Interviewer: The target is UPF0337 protein YjbJ from Escherichia coli O157:H7: MNKDEAGGNWKQFKGKVKEQWGKLTDDDMTIIEGKRDQLVGKIQERYGYQKDQAEKEVVDWETRNEYRW

The starting nanobody, numbered sequentially along its chain, is: QVQLVESGGGLVQPGGSLRLSCAASGFTFKSSGPKYMGWFRQAPGQGLEAVAAINYLGDLTYYADSVKGRFTISRDNSKNTLYLQMNSLRAEDTAVYYCAAARKVAGLDADDYDYWGQGTLVTVSS

Structure prediction before any mutation:
């Protein structure tokens, strides 16, 4: 169950996510709450990406930022 | 301070091929640069149409349906140059082609692009 905490990591990286994906709204960020699957889903929704493309974007971002969910 | 300069446009017969280049400058190559680059076009009397986009790693590409299978976007990061290989050209491909770059993740939405070149004309005519 993904009740994992959005903890201090999400609060620190939330701004970087908005910097990377400009189409994500503040409401989207609230829905995401540090949940990887929610970020992937919102990228698909806002950018019209296929799931695999959205996953690749998130993987690239995770790797570059050394972010852990 | 970002500059994009397109080249390679010209007159070509239907069924022919043409390769466009876009030389980019003003980026910090050792840190973050544009996350996406793309090609857009505008035919006489028409609105701006997306053609293709590519991310900064070159591992994600996007194409408008009208050009899939005929056009190939690519980039050479060591030269900071974007390319568009256009094959099987048709009269309806006649347009001014623009190179664009985005600081954030983008795709085929022109509104996501921050920097634009002045364009290069491609004419496909007998």
């Amino acid at each position: 169950m993904n009740k994992d905490e959005a903890g201090g990591n999400w609060k620190q990286f939330k701004g970087k996510v908005k910097e990377q994906w400009g189409k994500l709204t503040d409401d989207d960020m609230t829905i995401i709450e540090g949940k990887r699957d929610q970020l992937v889903g919102k990228i698909q929704e806002r950018y019209g990406y296929q799931k695999d493309q959205a996953e690749k974007e998130v993987v690239d971002w995770e790797t570059r930022n050394e972010y852990r969910w | 301070q970002v500059q994009l300069v397109e080249s390679g446009g010209g007159l070509v017969q239907p069924g022919g091929s043409l390769r466009l280049s876009c030389a980019a400058s003003g980026f910090t190559f050792k840190s973050s640069g544009p996350k996406y680059m793309g090609w857009f076009r505008q035919a006489p009397g028409q609105g701006l149409e997306a053609v293709a986009a590519i991310n900064y790693l070159g591992d994600l590409t996007y194409y408008a349906d009208s050009v899939k299978g005929r056009f190939t976007i690519s980039r050479d990061n060591s030269k900071n140059t974007l390319y568009l290989q256009m094959n099987s050209l048709r009269a309806e491909d006649t347009a001014v082609y623009y190179c664009a770059a985005a600081r954030k993740v983008a795709g085929l939405d022109a509104d996501d692009y921050d920097y634009w070149g002045q364009g290069t004309l491609v004419t496909v005519s007998s």

Designer: All structures and outcomes here are computed predictions rather than measurements.

Interviewer: What do the binder substitutions Y62->F in CDR2 and K104->S and D112->Q in CDR3 do?

Designer: The starting design, our reference, has no reliable pose to read contacts from. The mutant ranks about the same and is set aside. Its F62 rests against target Y49 and Q53, S104 grazes target E19, Q20 and G22, and Q112 meets target K23.

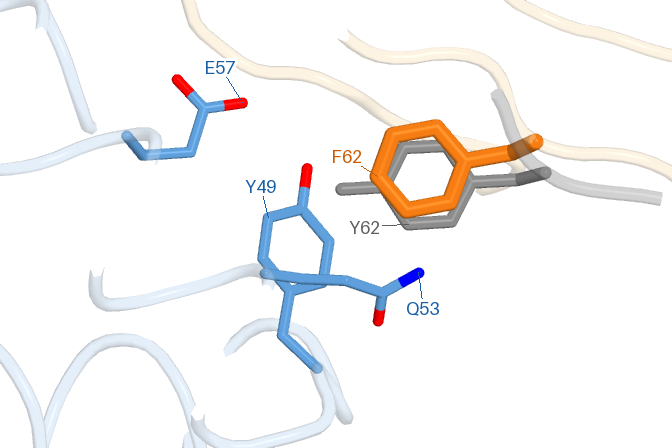
Y62->F near target Y49, Q53 and E57, with the old side chain gray, the new orange and target residues blue. Here and below, any dashes link polar atoms that lie close in one sampled model; the discussion ignores those that don't recur across predictions.

Interviewer: What about L60->I in CDR2 with G107->Y in CDR3?

Designer: That ranks worse, so the reference stays. Neither design docks convincingly, leaving no contacts to explain why.

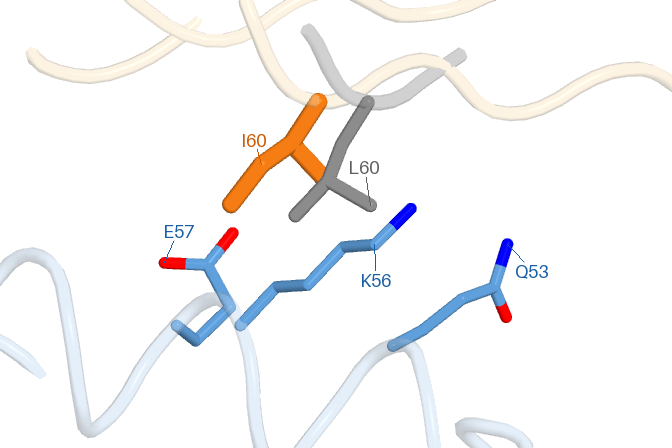
L60->I beside target Q53, K56 and E57.

Interviewer: And G107->Y with K35->A in CDR1?

Designer: This is a better predicted binder and becomes the reference. A definite pose appears: binder A35 sits against target R64, while binder Y107 lies on target Y49 and hydrogen-bonds to it and E57. Removing a lysine near an arginine may ease repulsion, and tyrosine offers a ring and hydroxyl, but neither substitution is tested alone.

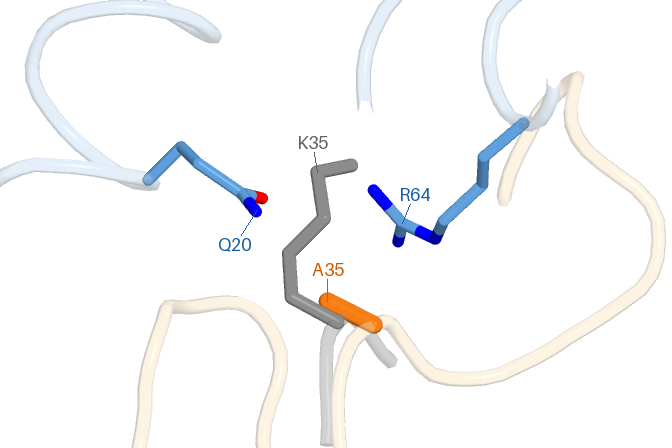
K35->A near target Q20 and R64, with the old binder laid onto the new pose.

Interviewer: How do G33->S in CDR1, K104->R and Y107->M fare?

Designer: Alongside those Y107 contacts, the binder's G33 backbone hydrogen-bonds to target R64, and K104 touches target Q20. The mutant ranks better and is carried forward. S33 and R104 preserve those interactions, and M107 stays on target Y49 without the hydrogen bonds. Binder Y36, D59 and L60 gain packing against target E57, K56 and Q53 respectively, which may outweigh that loss.

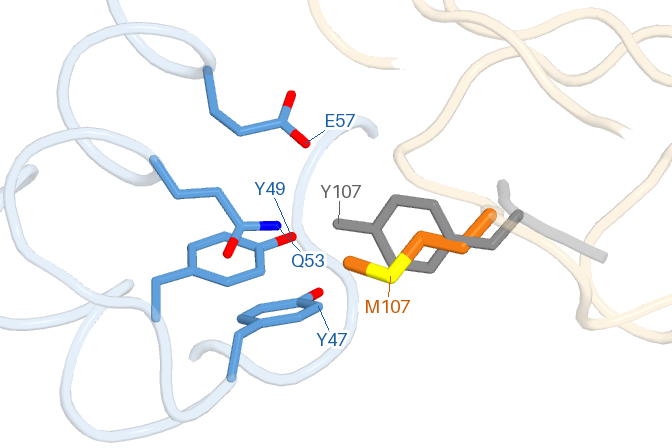
Y107->M among target Y47, Y49, Q53 and E57.

Interviewer: What happens with N55->R in CDR2 and R104->Y?

Designer: Binder N55 touches and hydrogen-bonds to target D60, and R104 leans on target Q20. The pair is computed to be strongly unfavorable and is dropped. No dependable pose remains. Arginine may be too long for the asparagine's place despite complementing D60's charge, though the tyrosine could also be responsible.

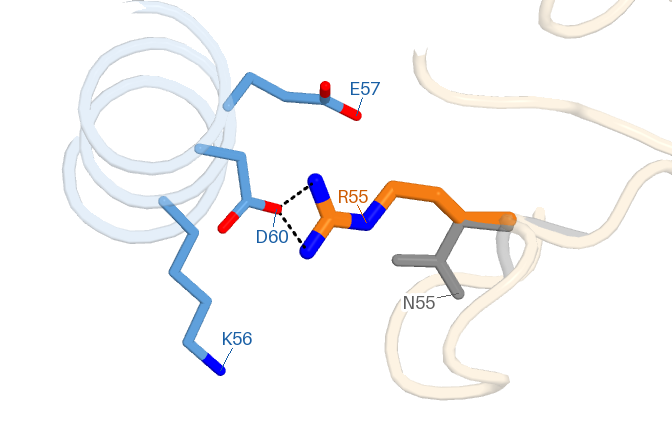
N55->R near target K56, E57 and D60, with the old binder superimposed on the new pose.

Interviewer: And S31->Y in CDR1 with Y56->H in CDR2?

Designer: Binder S31 touches and hydrogen-bonds to target R64. Y56 lies against target T63 and R64, its backbone bonding to target D60. This mutant ranks far worse and cannot be placed reliably. Perhaps tyrosine crowds the serine's spot, or histidine covers the helix less well.

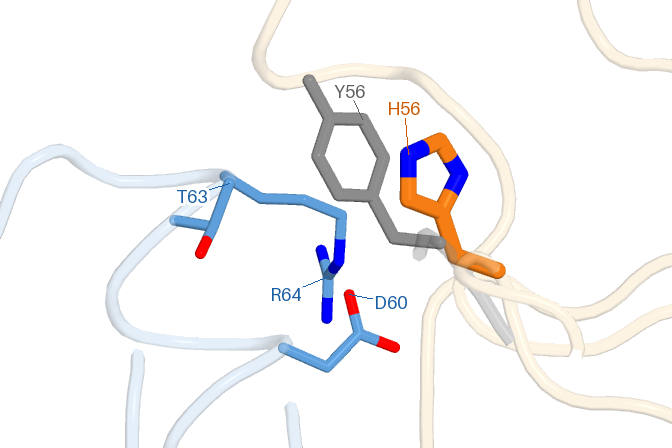
Y56->H beside target D60, T63 and R64.

Interviewer: What of P34->Y in CDR1 with L60->Y?

Designer: Binder P34 only brushes target R64, while L60 nestles against target Q53, K56 and E57. The result is a much poorer predicted binder with an uncertain pose. Either ring might be too bulky, and losing proline might loosen CDR1.

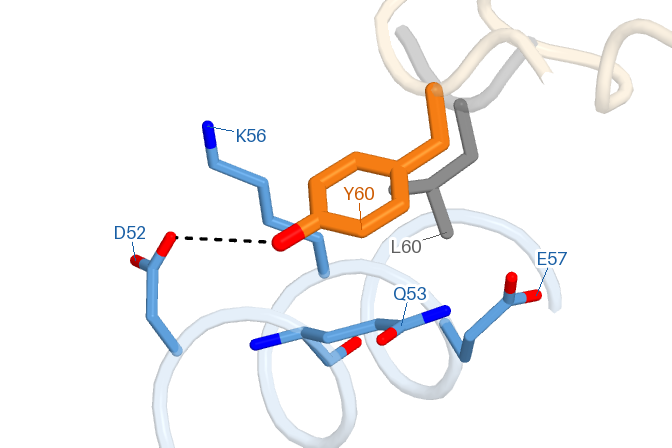
L60->Y near target D52, Q53, K56 and E57.

Interviewer: Suppose CDR2 takes L57->Q and D59->W?

Designer: Binder L57 covers target V59, D60 and T63, with a backbone hydrogen bond to D60. Binder D59 touches target K56 but sits near the like-charged target D60. The mutant ranks far worse, without a clear pose. Polar glutamine may weaken the hydrophobic packing, or tryptophan may not fit.

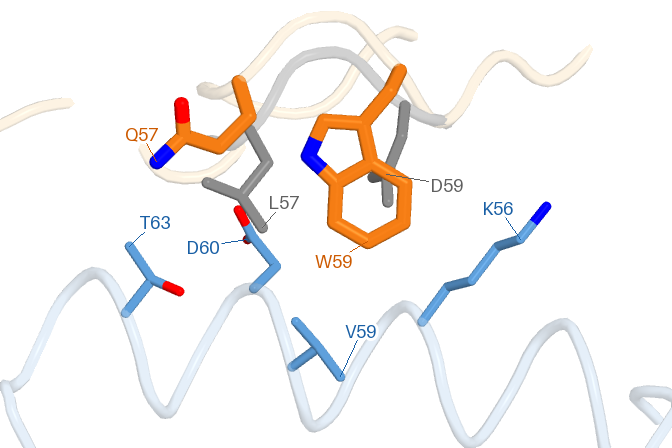
L57->Q and D59->W beside target K56, V59, D60 and T63.

Interviewer: How about L60->I with R103->N and M107->Y in CDR3?

Designer: Binder L60 contacts target Q53, K56 and E57, R103 meets target E19, and M107 meets target Y49. Together the substitutions are computed to be unfavorable, so the reference holds. The pose shifts: I60 loses target Q53, Y107 hydrogen-bonds to it, and N103 has no lasting partner. Binder P34 and Y36 gain contacts, but A35 leaves target R64 and N55 leaves target D60, which may be the greater cost.

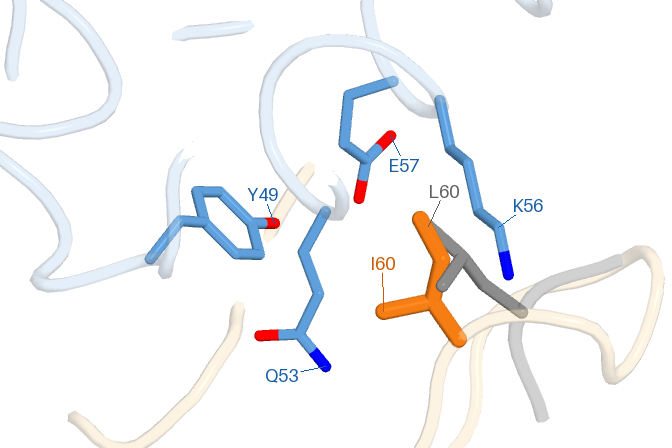
L60->I among target Y49, Q53, K56 and E57.

Interviewer: And F29->S with A35->P, both in CDR1?

Designer: Binder F29 makes no consistent target contact, whereas A35 rests on target R64. This ranks far worse, and the pose becomes doubtful. Proline may distort the backbone, though its effect is not isolated.

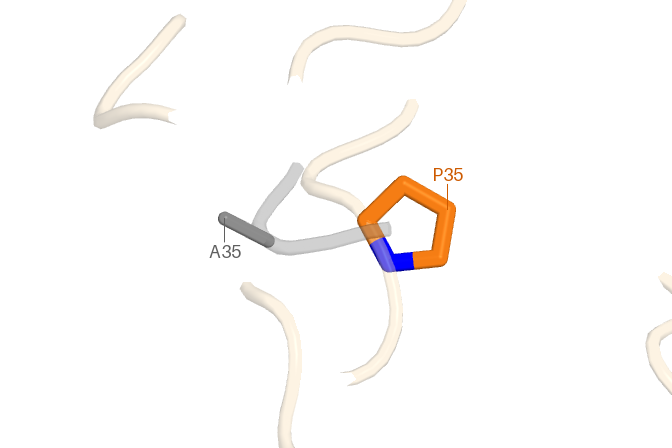
A35->P, with the old binder laid onto the new pose and no target residue near enough to draw.

Interviewer: What do L57->R and R104->Y give?

Designer: Binder L57 covers target V59, D60 and T63, and R104 touches target Q20. Replacing both gives a far poorer predicted binder with no trustworthy pose. A charge may suit the leucine's patch badly, but R104->Y also appears in an earlier steep decline, so the cause is ambiguous.

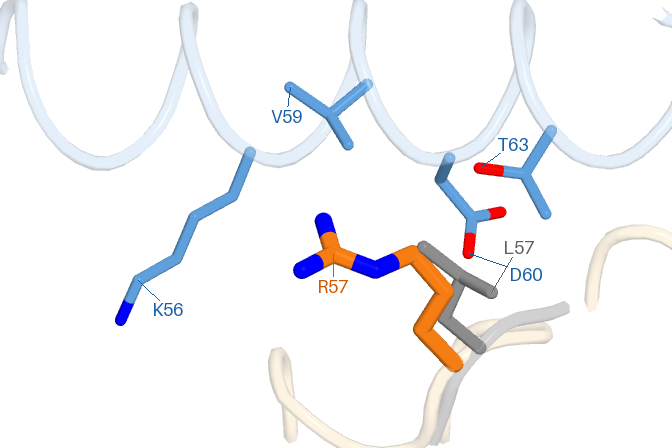
L57->R near target K56, V59, D60 and T63.

Interviewer: What about D59->S with R103->N?

Designer: Binder D59 lies against target K56, close to target D60, and R103 contacts target E19. The pair is computed to be favorable, making this the reference. S59 keeps the K56 contact, and N103 now hydrogen-bonds to target R64. Less repulsion between aspartates, the new bond, or both could explain the gain.

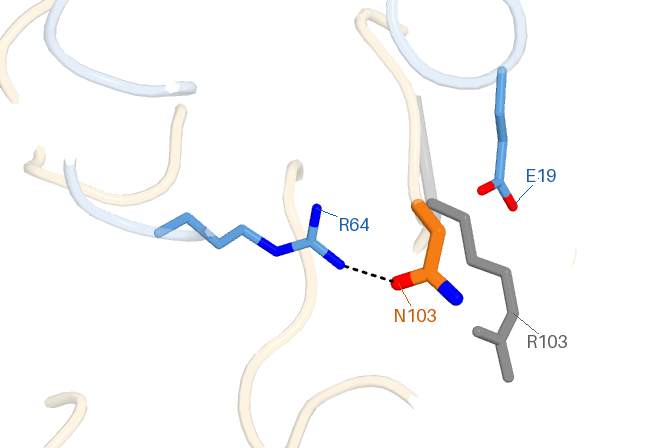
R103->N with target E19 and R64.

Interviewer: And F29->S, L60->I and M107->Y on that background?

Designer: Binder F29 still lacks a steady partner, L60 touches target Q53, K56 and E57, and M107 touches target Y49. The mutant ranks better and takes over as the reference. S29 makes no steady contact, I60 retains K56 and E57, and binder Y36 loses its packing on E57. Y107 lies on Y49 and restores hydrogen bonds to it and E57, a plausible source of the gain. All three substitutions appear in poorer mutants too, so their company seems to matter.

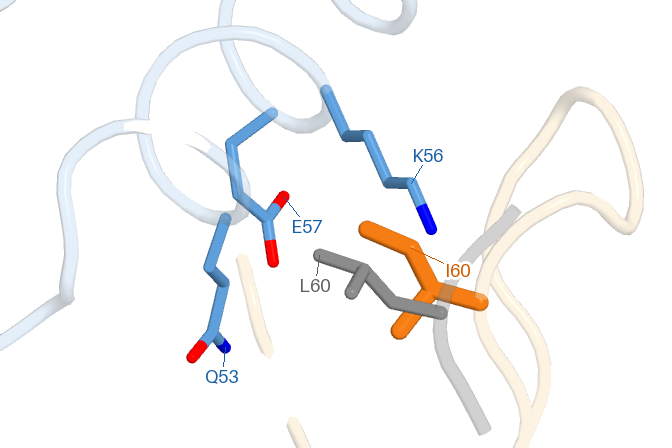
L60->I alongside target Q53, K56 and E57.

Interviewer: How do Y36->K in CDR1, N55->R and R104->H compare?

Designer: Binder Y36 hydrogen-bonds to target E57, N55 bonds to target D60, and R104 touches target Q20. This mutant ranks far worse, with no settled pose. Positive charges facing those acids may not replace well-placed hydrogen bonds, though the histidine could contribute.

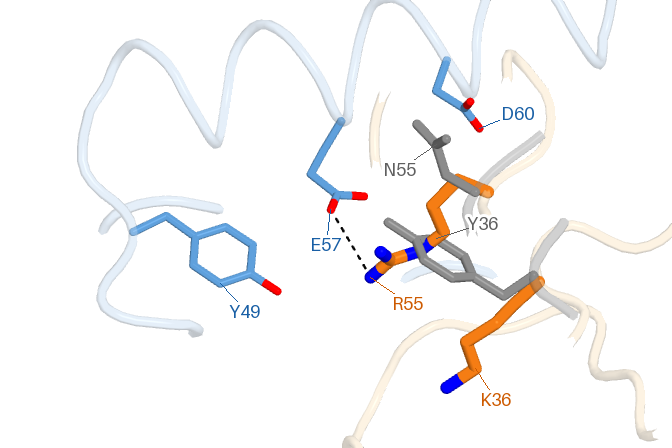
N55->R and Y36->K near target Y49, E57 and D60.

Interviewer: Which design is best overall?

Designer: The one carrying F29->S, G33->S, K35->A, D59->S, L60->I, R103->N, K104->R and G107->Y. It ranks far better than the start and has a confidently predicted interface: QVQLVESGGGLVQPGGSLRLSCAASGFTSKSSSPAYMGWFRQAPGQGLEAVAAINYLGSITYYADSVKGRFTISRDNSKNTLYLQMNSLRAEDTAVYYCAAANRVAYLDADDYDYWGQGTLVTVSS

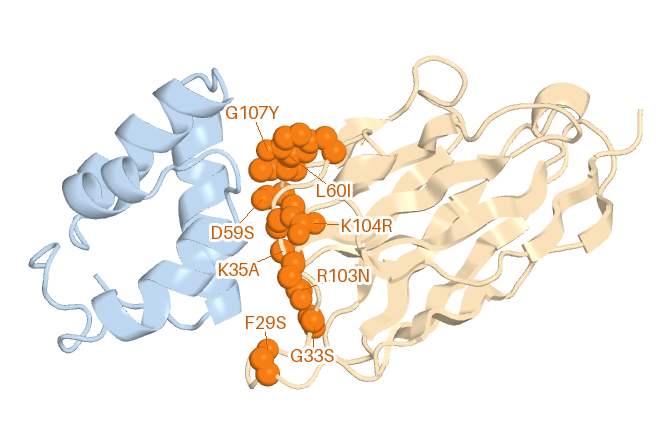
The whole final complex, with the target pale blue, the binder pale orange and side chains differing from the start as orange spheres.

Interviewer: What does this target want from a binder?

Designer: The predictions favor mostly uncharged side chains along the target helix from Q53 to R64. Binder Y36, N55 and Y62 hydrogen-bond to target E57, D60 and Q53 respectively. Aromatic Y56 and aliphatic L57 and I60 supply the binder's packing, with the first two also bonding to target D60 through their backbones. Target R64 is surrounded by the binder's small or neutral S31, S33, A35 and N103.

In CDR3, they favor R104 against target Q20, hydrophobic V105 against target Q20, W21 and Y47, and Y107 on target Y49, where methionine also serves.

They disfavor mutants with positive charges at binder 36, 55 or 57, large rings at 31, 34, 59, 60 or 104, histidine at 56, glutamine at 57 or proline at 35. Each warning comes from combined substitutions, so individual blame remains an inference.